The target was a plasmid stabilization protein from Verrucomicrobiota: MKLVFQREALEEYRDAAAHIAESSAQNSQLFIQRVEAAIAYVLQHPDSNIRGRHGTLRRKVHRQSHWLVYRRLPSDPETIEIIAIAHERRGEEYWEARFRPMEPPATPLK

The starting binder was a nanobody, numbered sequentially along its chain: QVQLQESGGGLVQAGGSLRLSCAASGGSYVPLVMGWFRQAPGKEREFVAASLLIPPGTYYADSVRGRFTISRDNAKNTVYLEMNSLKPEDTAVYYCAAIQTLTKRVRLESDYDFWGQGTQVTVSS

Co-folded model of the target and the binder:
């Protein structure tokens, strides 16, 4: 099972870690570790999380105010696409614009 | 497809410094690993350095640790290699490379999905 990040999701992850670090480097480290744990769980159990709109699933980041929003790529179901690291106060619809059309056969399959 | 473009190579005296750049463009996803390999004449291509975004981290070959520094400008999707205290043994073609998927294995050449064309670095004695 492979995993890729949309640009906006990667930006959210890093912005969240940086924001937390402004008040606590230790809490930022915990955030990073807990996001890693959520990613690891998704890679092992890709279909066992809460289902959402547009064929997405979501997993709560343990002890954080964030959700890991993802899907299995329609063009390559062995690849997980991280769509958002969504703060719980932002609602669900803001990442819907991030949906990409089915990609050509030259998508990264390695 | 991700395309990688190196720049900054050249000729430098031993003990000098150079800064290489590699800009990534295209592709549907941000590369989670960007790094550098090098190939000296008549030798196999070898790992130099890598920058990971998830988890954040940097990795170096033992031969360059303490002399080379890798950094990444995520807004520009560009990785840099600052090479200090250069030696004639550092003479090689330097290749930028990227992995698009999540991994912690960054030293294995065969795991890299995308490669630049290379930039020549020559260190004269």
């Amino acid at each position: 099972m492979k995993l890729v990040f949309q640009r906006e999701a990667l930006e959210e992850y890093r912005d969240a870690a940086a924001h937390i670090a402004e008040s606590s480097a230790q809490n930022s480290q915990l955030f990073i570790q807990r996001v890693e744990a959520a990613i690891a769980y998704v890679l092992q159990h890709p279909d066992s999380n809460i289902r959402g709109r547009h064929g997405t699933l979501r997993r709560k980041v343990h002890r954080q105010s964030h959700w890991l929003v993802y899907r299995r790529l329609p063009s390559d179901p062995e690849t997980i696409e991280i769509i958002a690291i969504a703060h719980e106060r932002r609602g669900e619809e803001y990442w819907e614009a991030r949906f990409r059309p089915m990609e050509p056969p030259a998508t990264p399959l390695k | 497809q991700v395309q990688l473009q190196e720049s900054g190579g050249g000729l430098v005296q031993a003990g000098g410094s150079l800064r290489l750049s590699c800009a990534a463009s295209g592709g549907s996803y941000v590369p989670l690993v960007m790094g550098w390999f090098r190939q000296a004449p008549g030798k196999e291509r070898e790992f130099v350095a890598a920058s990971l975004l998830i988890p954040p981290g940097t990795y170096y070959a033992d031969s360059v640790r303490g002399r080379f520094t890798i950094s990444r400008d995520n807004a520009k999707n560009t990785v840099y290699l600052e090479m200090n205290s250069l030696k004639p043994e550092d003479t090689a073609v330097y290749y930028c490379a990227a992995i698009q998927t999540l991994t912690k294995r960054v030293r294995l050449e065969s795991d890299y999905d995308f490669w630049g064309q290379g930039t020549q670095v020559t260190v004269s004695s």

Nothing was measured experimentally; all structures and binding effects are computational predictions.

The first candidate carried three binder mutations: V to T at position 30, T to I at position 101 and D to P at position 113. Modeling suggested that the binder gained affinity. Its pose shifted, and in CDR1, T30 kept the valine's contact with target L10, left target R7 and formed a backbone hydrogen bond with target F5. The backbones of binder G27 and S28 also bonded to target R7. In CDR3, I101 still lay against target K2, while P113 reached target A106 from a previously unengaged position. The added backbone pairing may explain the gain, although no single mutation could be credited. This candidate became the current lead.

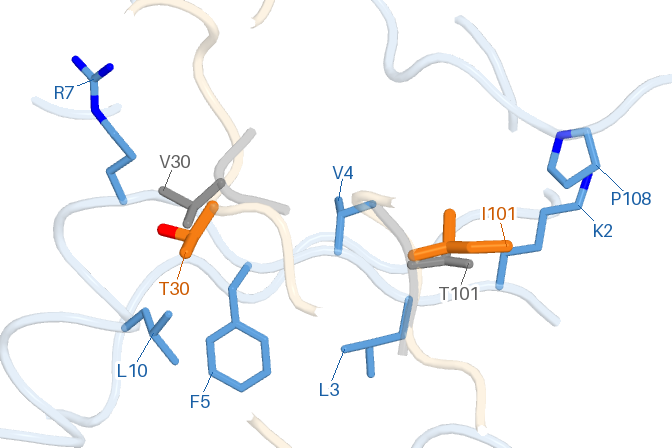
V to T at position 30 and T to I at position 101 near target K2, F5 and L10, with old side chains gray, new ones orange and target residues blue. In every panel, a dashed line is a polar contact in that particular model; the text follows the consensus of the predictions, so the two can differ.

Against the target, the variant with Y to N at position 29, L to K at position 53 and L to E at position 102 was predicted to perform far worse than the current lead. It could not be placed reliably. Binder Y29 had nestled among target V4, F5, Q6, M102 and P105 and hydrogen-bonded to target E81, while binder L102 had rested on target L3 and binder L53 had grazed target L10 and R14. Polar and charged replacements probably suited these largely nonpolar contacts poorly.

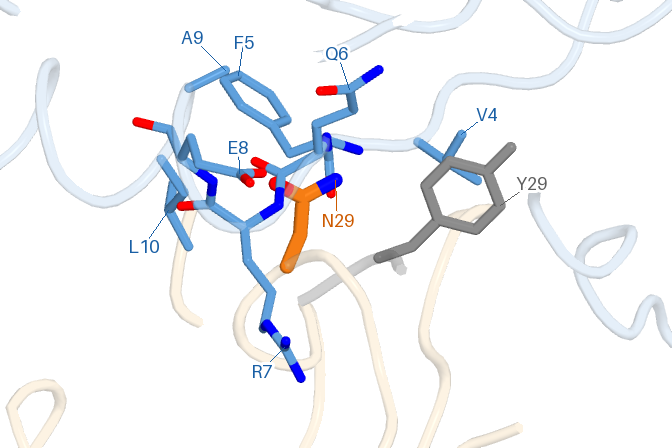
Y to N at position 29, overlaid on the lead's pose near target V4, F5 and Q6.

With S to R at position 28 and D to T at position 111, the binder's modeled hold on the target tightened. R28 kept the backbone bond to target R7 and exchanged the serine's contacts with target M102 and E103 for a salt bridge to target E81, plus packing against target R100 and a hydrogen bond to its backbone. These gains apparently outweighed the nearby positive charges of target R71 and R100. Binder Y29 lost contact with target P105, and T111 made no lasting contact where the aspartate had brushed target P108. Both mutations were carried forward into the current lead.

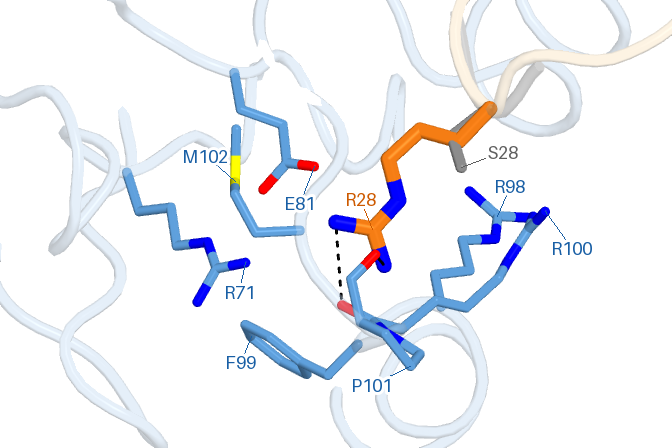
S to R at position 28, with target R71, E81 and R100.

After G to R at position 26, S to N at position 110 and F to M at position 114, the binder was expected to bind far more loosely. No dependable pose emerged. In the current lead, G26 and S110 only skimmed target R7 and P108, respectively, and F114 lay against target A106. Repulsion between the new arginine and target R7 was one possible cause.

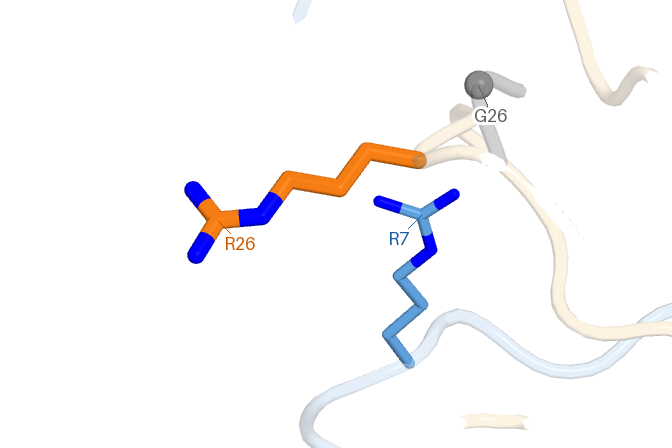
G to R at position 26, overlaid on the lead's pose beside target R7.

The candidate with R to G at position 28 and Q to I at position 100 was predicted to show weaker binding than the current lead. Glycine preserved the backbone bond to target R7 but lost the arginine's interactions with target E81 and R100. Binder I100 settled against target V4 and P105, which the glutamine had scarcely reached, yet this added packing seemed insufficient to compensate.

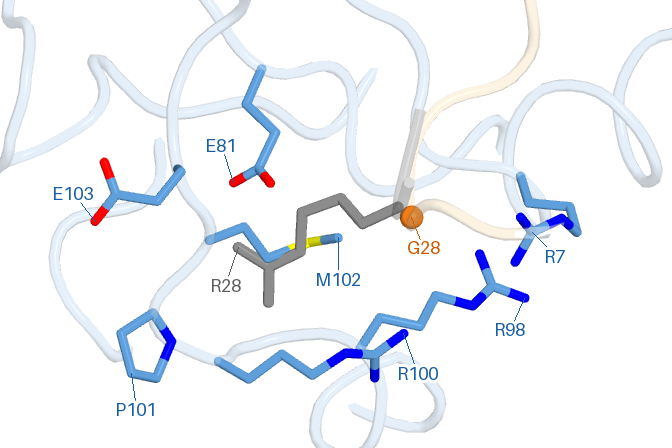
R to G at position 28, with target R7, E81 and R100.

In terms of computed binding, combining R to S at position 28, T to V at position 30 and I to V at position 101 was a step backward from the current lead. The salt bridge to target E81 disappeared, as did the CDR1 backbone bonds to target F5 and R7. New contacts from binder V101 to target P105 and from binder P56 to target I32 apparently could not replace that network.

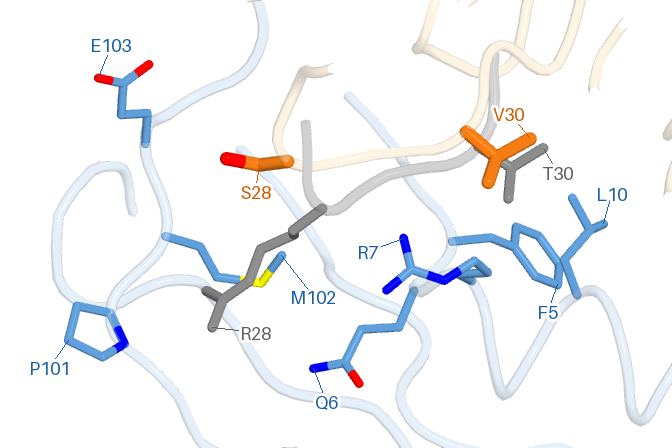
R to S at position 28 and T to V at position 30, with target F5, R7 and L10.

Modeling suggested that, upon mutation of Y to D at position 29, T to Y at position 30 and P to H at position 55, the binder lost much of its affinity. Its placement became uncertain. Aspartate removed the aromatic ring and would have put a negative charge near target E81, while tyrosine may have crowded the site where T30 paired with target F5. Binder P55 had made only marginal contact with target E36.

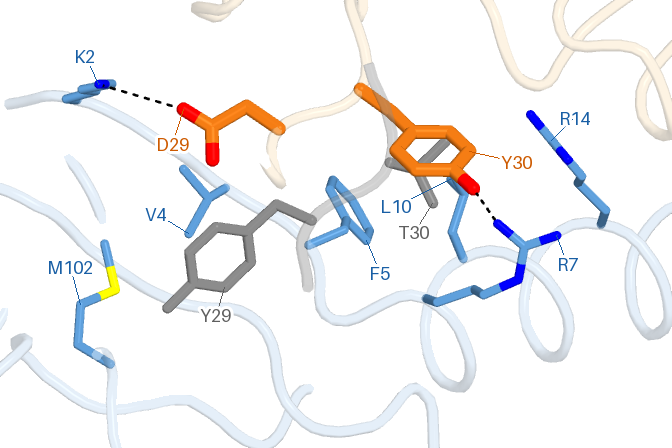
Y to D at position 29 and T to Y at position 30, with target V4, F5 and L10.

The variant with R to E at position 28, Y to W at position 29 and Q to F at position 100 performed far worse in the predictions than the current lead. Without a trustworthy pose, the cause could only be inferred. Glutamate would be expected to repel target E81, the arginine's former partner, and the two larger aromatic side chains may have fitted poorly around target V4.

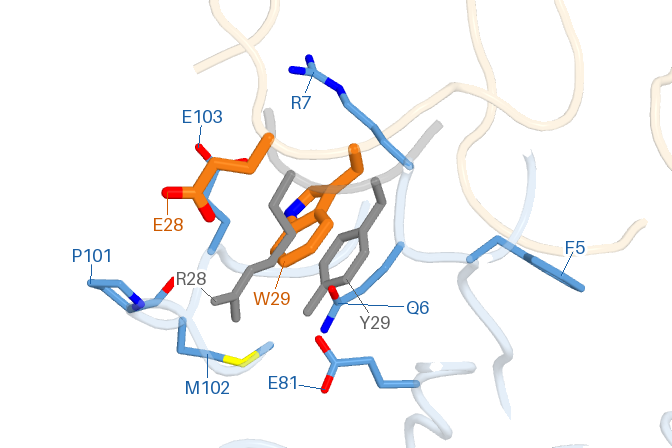
R to E at position 28 and Y to W at position 29, overlaid on the lead's pose near target Q6, R7 and E81.

With G to S at position 27, L to F at position 53 and T to N at position 111, the predicted hold on the target loosened sharply. F53 made firmer contact with target L10 than leucine had, and position 111 stayed unengaged. However, S27 lost the glycine's backbone bond to target R7, and neighboring R28 lost its salt bridge. Glycine may have allowed a loop shape that supported both interactions.

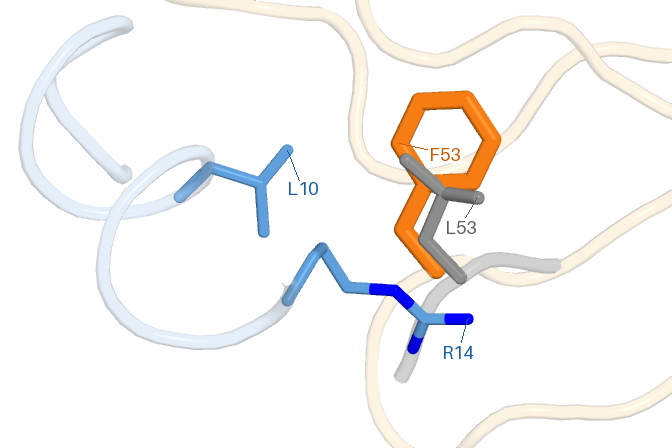
L to F at position 53, with target L10 and R14.

After R to G at position 28 and T to V at position 30, the binder likely bound much more loosely, according to the modeling. V30 retained the backbone bond to target F5, so that bond did not strictly require threonine. G28, however, kept none of the arginine's bonds and only skirted target F5, Q6 and R7, while binder Y29 came away from target F5. CDR1 thus appeared to depend on several residues acting together.

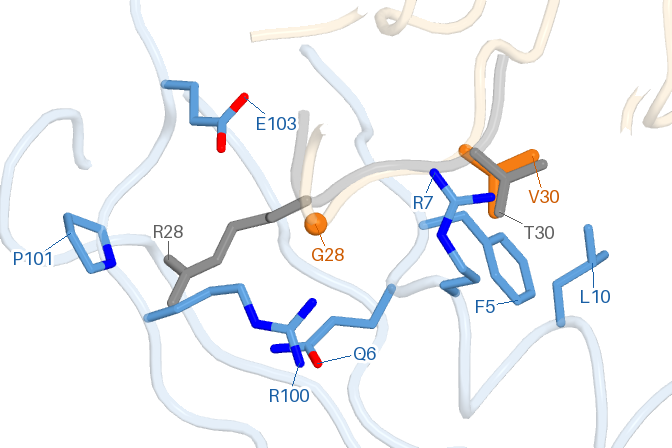
R to G at position 28 and T to V at position 30, with target F5, R7 and R100.

The candidate with L to I at position 53, Y to Q at position 112 and F to Y at position 114 was expected to show much weaker binding than the current lead. It yielded no reliable complex. Binder L53 had been peripheral, Y112 had lacked a stable target contact, and F114 had met only target A106, so the contacts did not explain so large a loss.

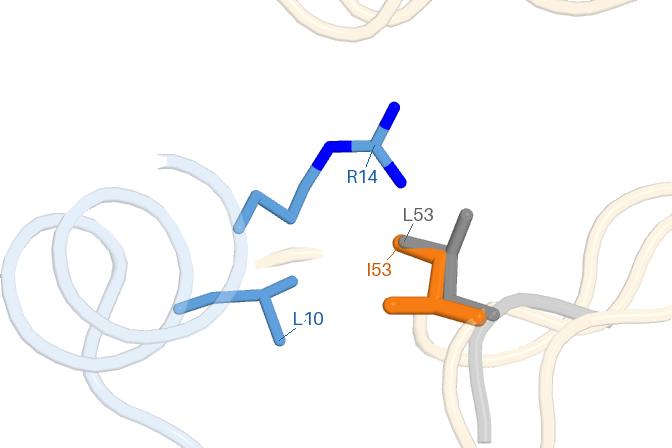
L to I at position 53, with target L10 and R14.

For predicted binding, Y to V at position 29 with Y to D at position 112 was a large step backward from the current lead. The binding mode was unresolved. Valine, although hydrophobic, was probably too short to span the tyrosine's site between target V4, Q6 and M102, and its side chain could not hydrogen-bond to target E81. An indirect effect of position 112 remained possible.

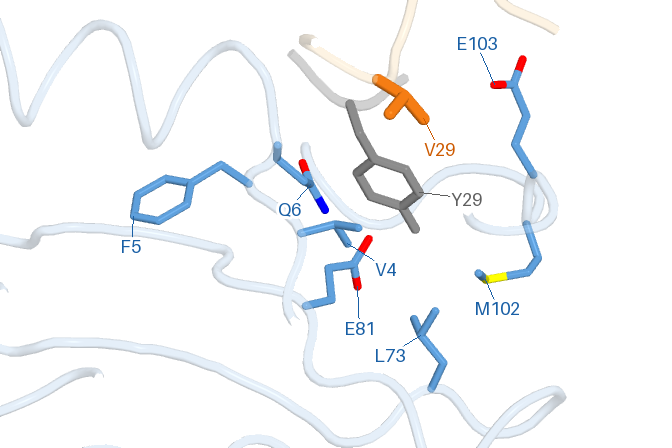
Y to V at position 29, overlaid on the lead's pose near target V4, Q6 and E81.

Modeling indicated that, with Y to F at position 29 and F to L at position 114, the binder lost affinity. F29 stayed against target V4, F5, Q6 and E81 and traded target M102 for L73 and P105, but lacked the hydroxyl to bond with E81. Binder L114 still contacted target A106. This suggested that the ring maintained the fit while the hydroxyl added strength, although neither mutation was tested alone.

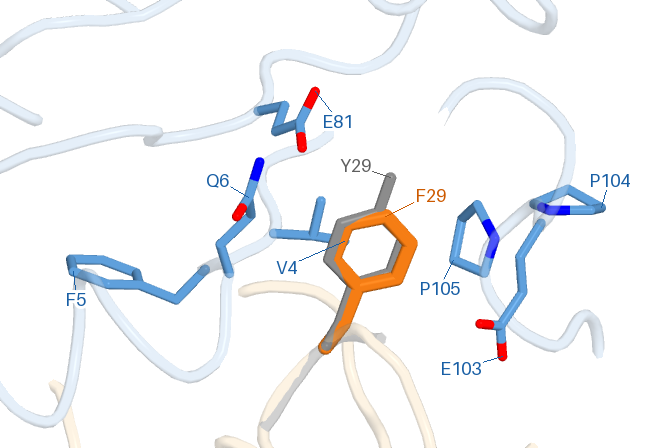
Y to F at position 29, with target V4, F5, Q6 and E81.

Against the target, the variant with L to M at position 32 and F to Y at position 114 was computed to perform far worse than the current lead. In CDR1, L32 had bridged target F5 and L10, whereas methionine reached only F5. Binder Y114 lost hold of target A106, and framework residue N74 separated from target R14. Closer contact between binder L53 and target L10 did not appear to offset these losses.

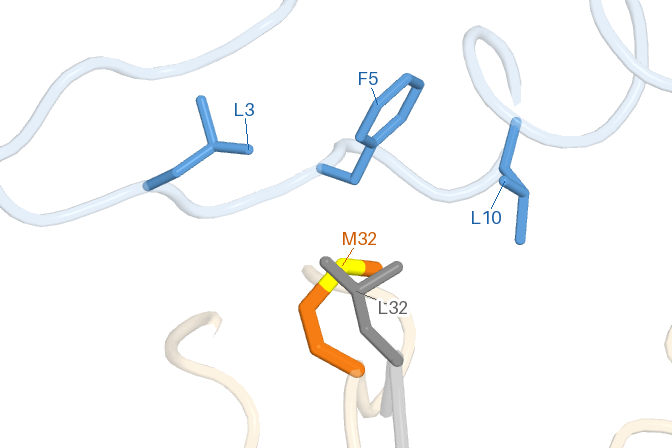
L to M at position 32, with target L3, F5 and L10.

With G to W at position 27, P to R at position 55 and Q to T at position 100, the binder's modeled grip loosened greatly. No convincing pose was found. Binder P55 and Q100 had touched the target only lightly, whereas G27 had bonded to target R7, so distortion of CDR1 by the bulky tryptophan was a plausible contributor.

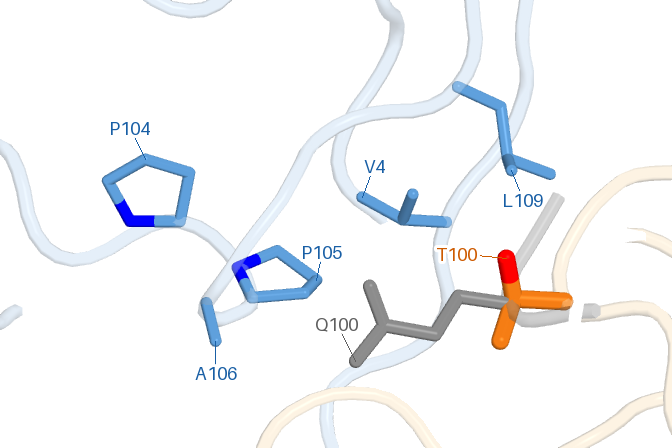
Q to T at position 100, with target V4, P105 and A106.

After Y to H at position 29 and S to G at position 110, the binder was predicted to bind far more loosely. It could not be positioned with confidence. Because S110 had hardly reached target P108, the likelier cause was histidine, whose smaller, more polar ring may have failed to reproduce the tyrosine's packing and its bond to target E81.

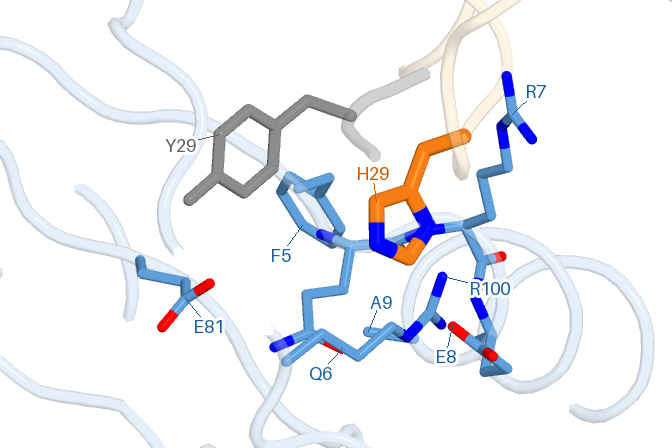
Y to H at position 29, overlaid on the lead's pose near target F5, Q6 and E81.

The candidate with Y to F at position 29, L to V at position 32 and L to Y at position 102 showed much weaker computed binding than the current lead. V32 kept the leucine's partners, Y102 held target L3 while adding target F5 and I39, and binder K104 formed a salt bridge with target E36. Meanwhile, F29 lost target F5, Q6 and M102, and CDR1 lost its bonds to target R7 and E81. Contacts gained elsewhere seemingly could not make up for a loosened CDR1.

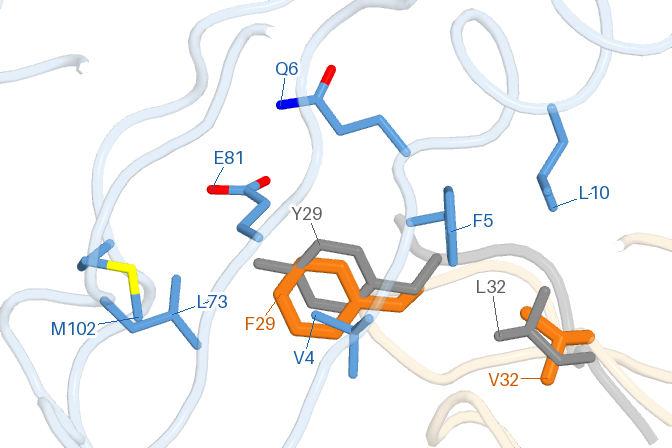
Y to F at position 29 and L to V at position 32, with target V4, F5, L10 and E81.

In terms of predicted binding, G to D at position 26 with L to I at position 32 was a major step backward from the current lead. D26 formed no persistent contact, even though the glycine had bordered the positively charged target R7. Binder I32 retained target F5 but lost target L10, and binder Y29 slipped off target F5. Side-chain shape at position 32 may therefore have mattered beyond hydrophobicity alone.

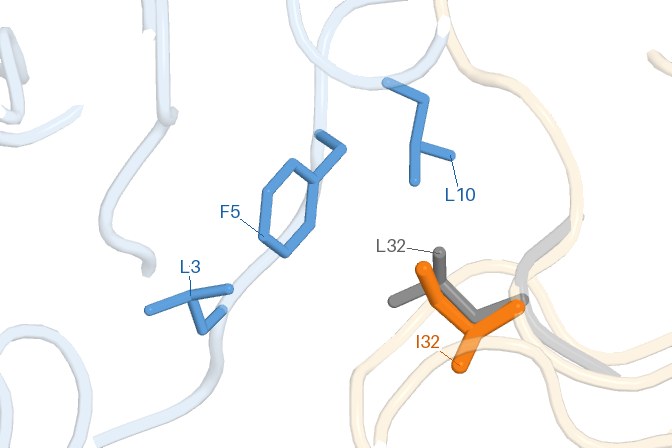
L to I at position 32, with target L3, F5 and L10.

The best design overall was the third candidate, which combined V to T at position 30, T to I at position 101, D to P at position 113, S to R at position 28 and D to T at position 111. It was predicted to bind better than the starting nanobody, with moderate confidence in its modeled interface.

Its sequence was: QVQLQESGGGLVQAGGSLRLSCAASGGRYTPLVMGWFRQAPGKEREFVAASLLIPPGTYYADSVRGRFTISRDNAKNTVYLEMNSLKPEDTAVYYCAAIQILTKRVRLESTYPFWGQGTQVTVSS

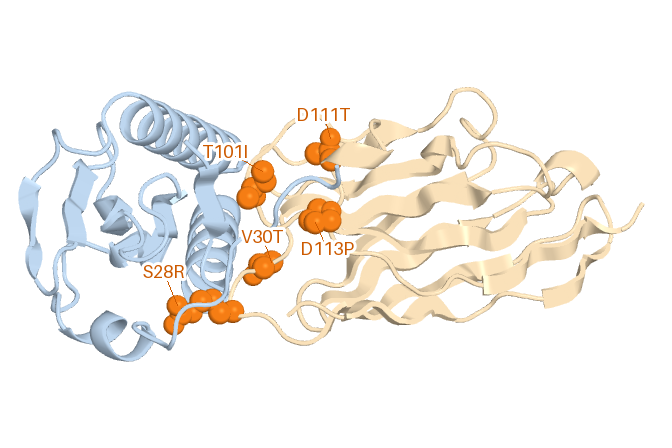
The final complex, with the target pale blue, the binder pale orange and side chains that differ from the start as orange spheres.

Overall, the predictions favored a binder anchored through CDR1, with backbone bonds to target F5 and R7. The preferred residues were glycine at position 27, a long, positive arginine at 28 to reach target E81 and R100, tyrosine at 29 to combine ring packing with a hydrogen bond to target E81, a small threonine at 30, and leucine at 32 to span target F5 and L10. Nonpolar support came from binder I54 on target F5 and Y13, binder I101 and L102 on target K2 and L3, and binder P113 and F114 on target A106. Because mutations were always tested in groups, these individual preferences remained inferences. The predictions argued against replacing binder Y29 or L32, shortening R28 or reversing its charge, enlarging the glycines at positions 26 and 27, and gaining peripheral contacts at the expense of the CDR1 bonds.